# Side-chain swaps in a minibinder against an Rrf2 family regulator

The target was a bacterial transcriptional regulator of the Rrf2 family, possibly a single domain of it. Its site comprised a helix near the N-terminus, the start of a later helix, and the loops leading into each.

Target sequence: MKLSSKGRYAVRALFDIAFYNEGRPTQVKDIAERQGIPPRFLEQIFQELKRAGIVGSKRGPQGGYLLAQSADAIRLGDIVRALEGPISLGGEESVDVDALETNQRSPRTRSEAATPRASAATRRPRRDSRGGQLATDSVFRDLSAQVEACFDAITVADVCARAHQLGIKKPHPQGYVYVI

Starting minibinder, 94 residues: MGEAYKILERLEKDENATILDAANLQDFIMDKKIKDDELYIRTMRLFYKVIARRGLTDESRMLLNFAFKEFKKALPKDVAKELQKEVKEFIASQ

All structures and binding effects described here were computed rather than measured.

In the starting model, binder helix 2 set Leu20 against the target's Gly36, Ile37 and Pro38, and Ala23 against Pro38. Its Asp27 and Asp31 formed salt bridges with target Arg40, with Met30 packed alongside. From binder helix 4, Asp58 and Glu59 made polar contacts near the target's N-terminus, while Met62, Leu63 and Phe66 gathered around target Phe41. Each design was made from the baseline, meaning the best sequence so far, and compared with it.

Design 1. Where Asp27→Glu + Asp58→Glu + Leu63→Tyr were made, the binder's predicted affinity fell steeply. In the baseline, the two aspartates paired with target Arg40 and Lys2 respectively, and Leu63 lay against target Pro38 and Phe41. The variant could not be placed reliably, so its contacts were unknown. Both charges were kept and all three side chains grew, which suggested crowding, although no single swap could be blamed.

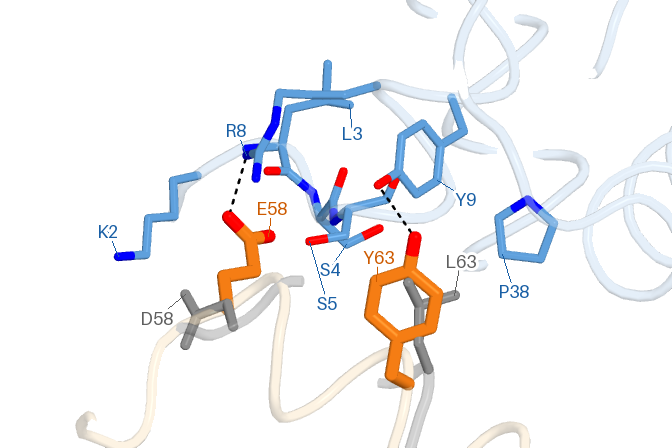
Asp58→Glu and Leu63→Tyr near target Lys2, Ser5, Tyr9 and Pro38, with old side chains gray, new ones orange and target residues blue. Only one of the repeated predictions is pictured each time, with dashes for its possible hydrogen bonds; some don't hold up in repeat predictions, and the text doesn't count them.

Design 2. Introduced into the baseline, Asn24→Arg + Glu59→Leu + Phe66→Trp produced a large loss in predicted binding. Asn24 had only grazed target Pro39, Glu59 had hydrogen-bonded to target Tyr9, and Phe66 had rested on target Arg40, Phe41 and Gln44. No dependable complex emerged. A leucine side chain cannot hydrogen-bond and tryptophan needs more room than phenylalanine, so either might have contributed.

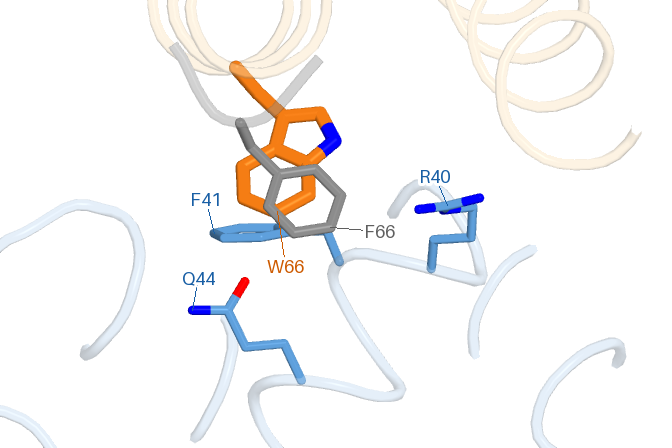
Phe66→Trp beside target Arg40, Phe41 and Gln44.

Design 3. With Asp27→Ser installed, the design was predicted to be a far superior binder. The salt bridge to target Arg40 gave way to packing against Pro39 and Arg40 and a hydrogen bond to the Arg40 backbone. Backbone amides at the start of a helix often lack partners, and a small hydroxyl side chain probably suited this one. Elsewhere, binder Asp31 gained packing against Arg40, and binder Asp58 traded its salt bridge with target Lys2 for hydrogen bonds to target Ser5. This design became the baseline.

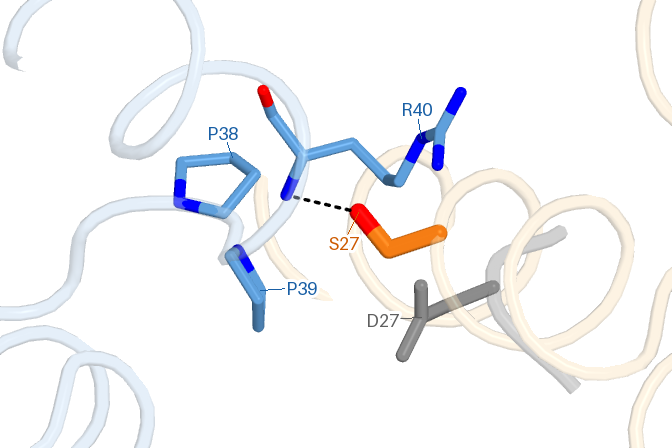
Asp27→Ser beside target Pro38, Pro39 and Arg40.

Design 4. Where Ser27→Met was made, modelled affinity dropped sharply. Serine had sat against target Pro39 and bonded to the Arg40 backbone, whereas the methionine variant had no trustworthy placement. Methionine is longer and has no hydroxyl, so the result fitted the idea of a tight space suited to a small polar group.

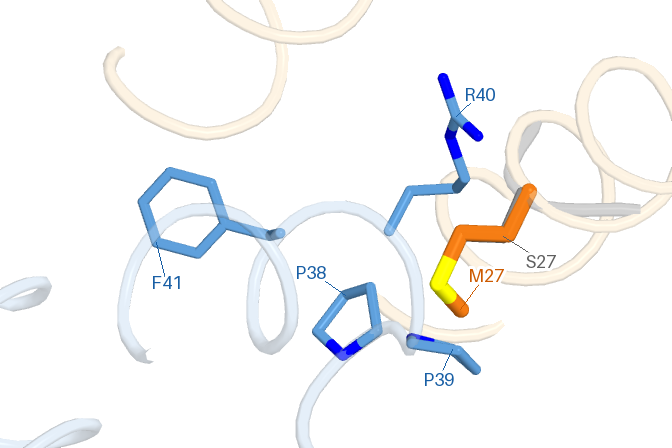
Ser27→Met, overlaid on the earlier design's pose, with target Pro38, Pro39, Arg40 and Phe41.

Design 5. Introduced into the baseline, Ala67→Gly produced essentially no change in computed binding. Neither residue at this helix 4 position kept up a contact with the target. Glycine tends to loosen helices, but no such cost was evident here. The baseline kept Ala67.

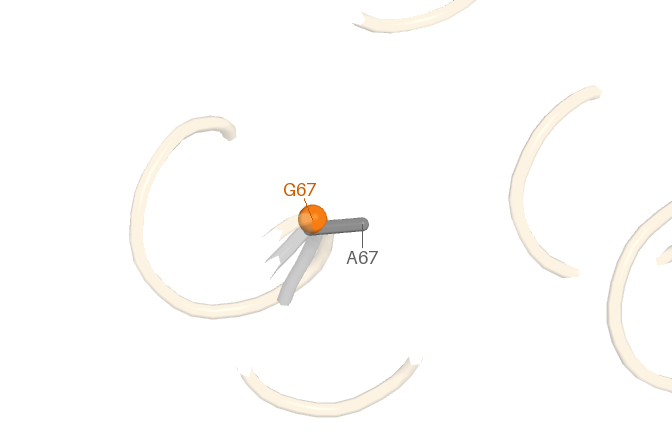
Ala67→Gly, with no target residue near enough to draw.

Design 6. With Phe66→Ile installed, the design was expected to be a much poorer binder. The aromatic ring had spanned target Arg40, Phe41 and Gln44, and without it the binder's position became uncertain. The shorter, branched isoleucine probably could not cover the same surface, so hydrophobicity alone seemed insufficient.

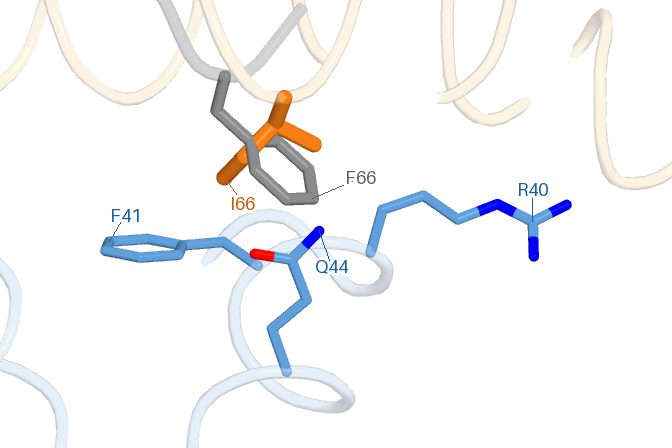
Phe66→Ile beside target Arg40, Phe41 and Gln44.

Design 7. Where Asn24→Arg + Asp58→Glu + Glu59→Gln were made, predicted affinity fell a long way. Arg24 lost the asparagine's faint contact with target Pro38 and Pro39. Glu58 kept the hydrogen bonds to target Ser5 and added packing against Ser4. Gln59 still bonded to target Tyr9 but no longer packed against it, and its backbone hydrogen bond to Ser5 gave way to packing. Binder Leu20 also came away from target Gly36 and Ile37. Several small disturbances may have added up, but the swaps' shares could not be separated.

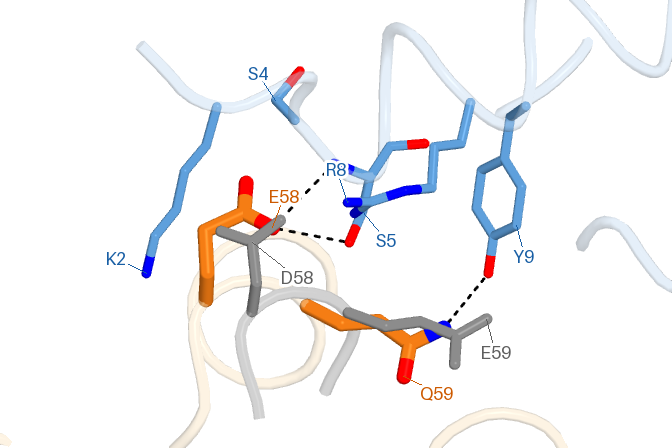
Asp58→Glu and Glu59→Gln near target Lys2, Ser4, Ser5 and Tyr9.

Design 8. Introduced into the baseline, Gln26→His produced no net change in predicted binding. Glutamine had made no lasting contact, whereas histidine leaned on target Arg40 from helix 2. Meanwhile, binder Asp31 lost its salt bridge and packing with that arginine, and binder Leu20 lost touch with target Ile37. Gain and loss plausibly cancelled, and the baseline stayed as it was.

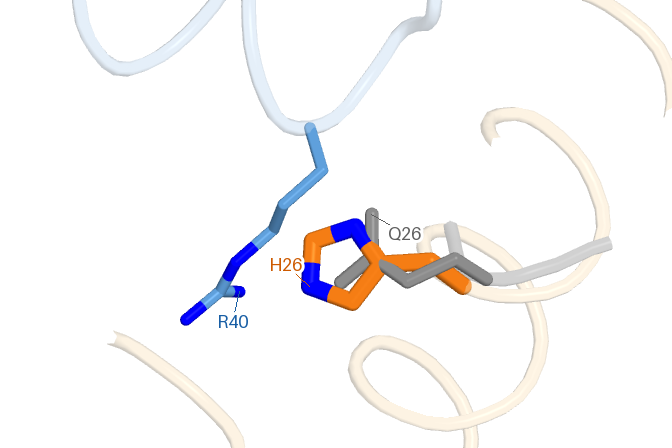
Gln26→His beside target Arg40.

Design 9. With Asn24→Phe + Ser27→Trp + Leu63→Ile installed, the design was modelled as a far inferior binder. No credible arrangement with the target was found. Tryptophan replaced the serine that had bonded to the target Arg40 backbone, a likely problem given the methionine result. Added bulk at position 24, near the target's prolines, or altered branching at position 63, against target Pro38 and Phe41, could also have mattered.

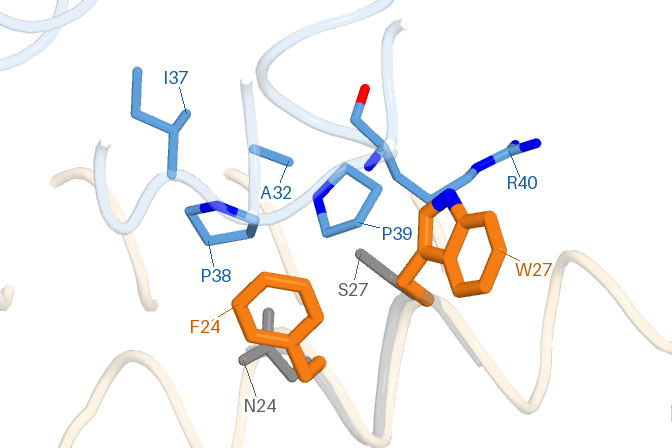
Ser27→Trp and Asn24→Phe, overlaid on the earlier design's pose, with target Ile37, Pro38, Pro39 and Arg40.

Design 10. Where Val79→Leu was made, computed affinity was roughly preserved. This helix 5 position had no sustained contact with the target before or after, which probably explained why a conservative swap mattered so little. It was not carried forward.

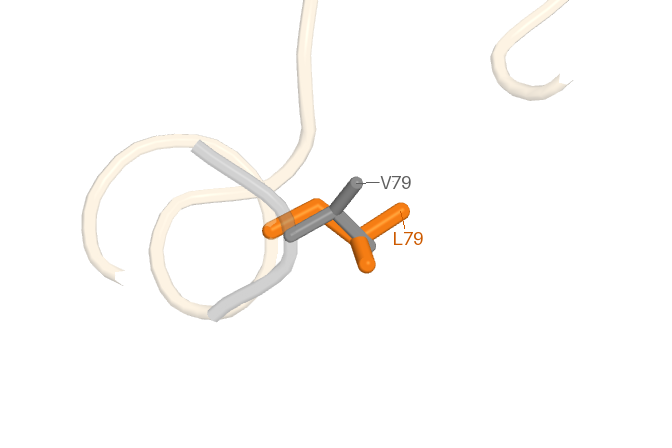
Val79→Leu, with no target residue within drawing range.

Design 11. Introduced into the baseline, Met30→Arg + Glu59→Phe + Leu63→Phe produced a heavy loss in predicted binding. The modelled complex was too uncertain to show new contacts. Met30 had lain against target Arg40, where a second arginine might have been repelled. The phenylalanines removed the carboxylate that had bonded to target Tyr9 and added bulk beside target Pro38 and Phe41. Any of these could have been responsible.

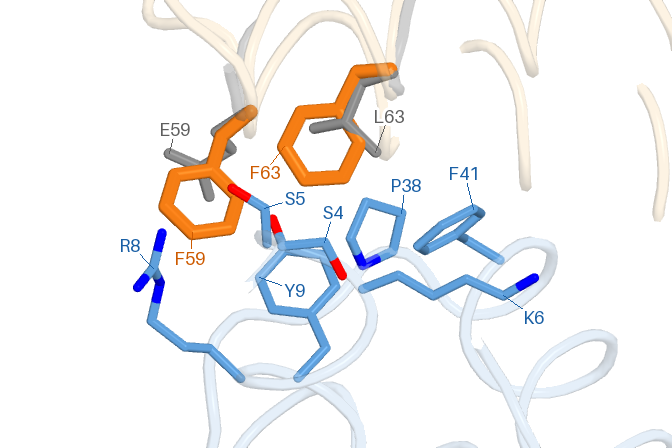
Glu59→Phe and Leu63→Phe, overlaid on the earlier design's pose, with target Ser5, Tyr9, Pro38 and Phe41.

Design 12. With Asn24→Glu installed, the design was predicted to be an inferior binder. Asparagine had only brushed target Pro38 and Pro39, and glutamate made no consistent contact. So small a difference in contacts did not explain the loss.

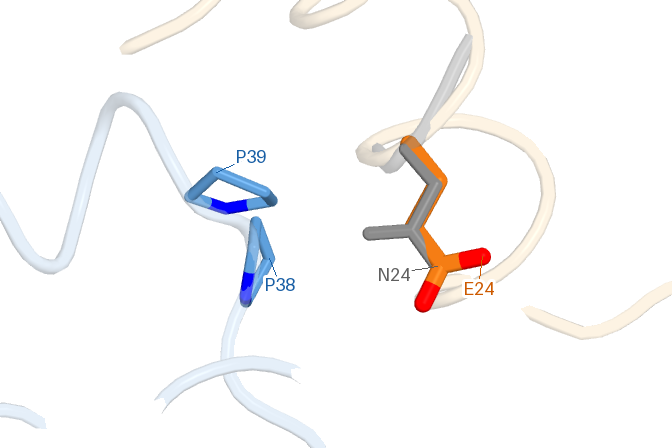
Asn24→Glu beside target Pro38 and Pro39.

Design 13. Where Gln26→His + Asp31→Glu + Lys49→Ala were made, predicted affinity climbed. His26 again gained packing against target Arg40, while Glu31 gave up the aspartate's salt bridge and packing there. Position 49, in binder helix 3, had no steady target contact either way, and binder Leu20 lost its contact with target Ile37. Histidine alone had been neutral, so the gain apparently needed at least one of the other swaps, but the contacts did not reveal why. All three passed into the new baseline.

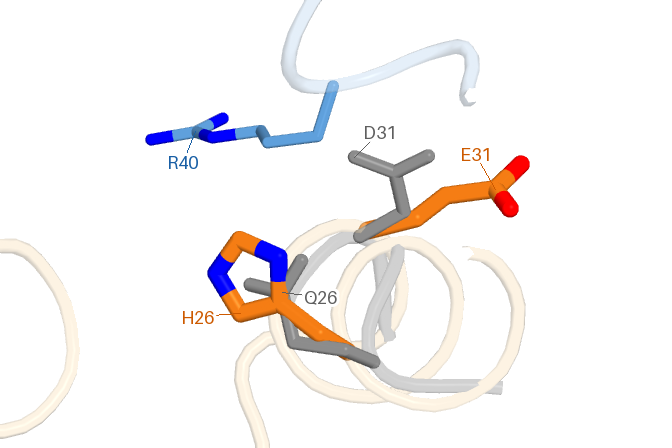
Asp31→Glu and Gln26→His beside target Arg40.

Design 14. Introduced into the baseline, Met30→Ser produced no appreciable change in modelled binding. Serine touched target Arg40 as methionine had, suggesting that this position did not need a long hydrophobic side chain. The baseline retained Met30.

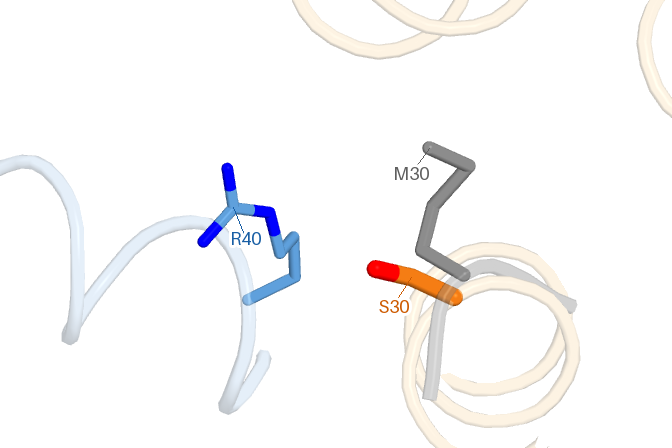
Met30→Ser beside target Arg40.

Design 15. With Leu20→Thr + Glu59→Ser + Leu63→Val installed, the design was expected to be a much weaker binder. Leu20 had covered target Gly36 and Pro38, Glu59 had bonded to target Ser5 and Tyr9, and Leu63 had met target Pro38 and Phe41. The variant settled into no convincing position. All three side chains were shorter and may have failed to reach their partners, though none was tested alone.

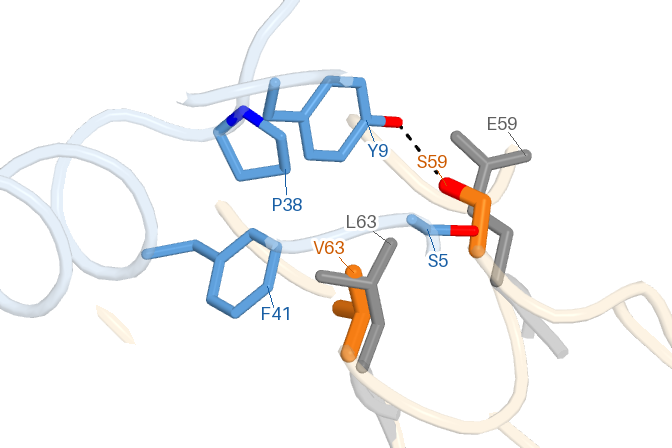
Glu59→Ser and Leu63→Val near target Ser5, Tyr9, Pro38 and Phe41.

The best overall was design 13, which carried Gln26→His + Asp27→Ser + Asp31→Glu + Lys49→Ala and was predicted to bind far better than the start. In its confidently modelled interface, binder Asp58 engaged both Lys2 and Ser5 of the target, and binder Glu70 formed a salt bridge with target Arg40.

Final sequence: MGEAYKILERLEKDENATILDAANLHSFIMEKKIKDDELYIRTMRLFYAVIARRGLTDESRMLLNFAFKEFKKALPKDVAKELQKEVKEFIASQ

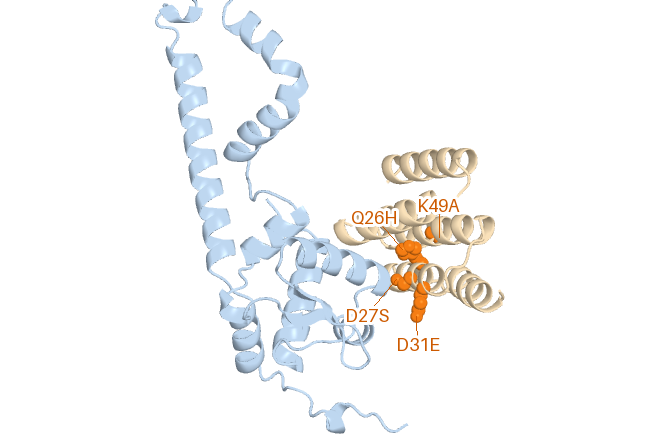
The whole final complex, with the target pale blue, the binder pale orange and side chains that differ from the start as orange spheres.

Against this target, the predictions most clearly favored two features, each supported by single swaps: a small hydrogen-bonding serine at binder position 27, against the target Arg40 backbone, and phenylalanine at position 66, across target Arg40, Phe41 and Gln44. The favored interface also kept hydrophobic Leu20, Ala23, Met62 and Leu63 around target Pro38 and Phe41, with acidic Asp58 and Glu59 facing target Lys2, Ser5 and Tyr9. That evidence was less direct, since Ala23 and Met62 were never varied and the others changed only in combinations.

Around the target Arg40 side chain, the predictions accepted histidine at binder position 26 and methionine or serine at 30, and did not require salt bridges from 27 or 31. They disfavored bulk at 27, isoleucine at 66, glutamate at 24, and every tested combination that replaced Leu20, Asp58, Glu59 or Leu63.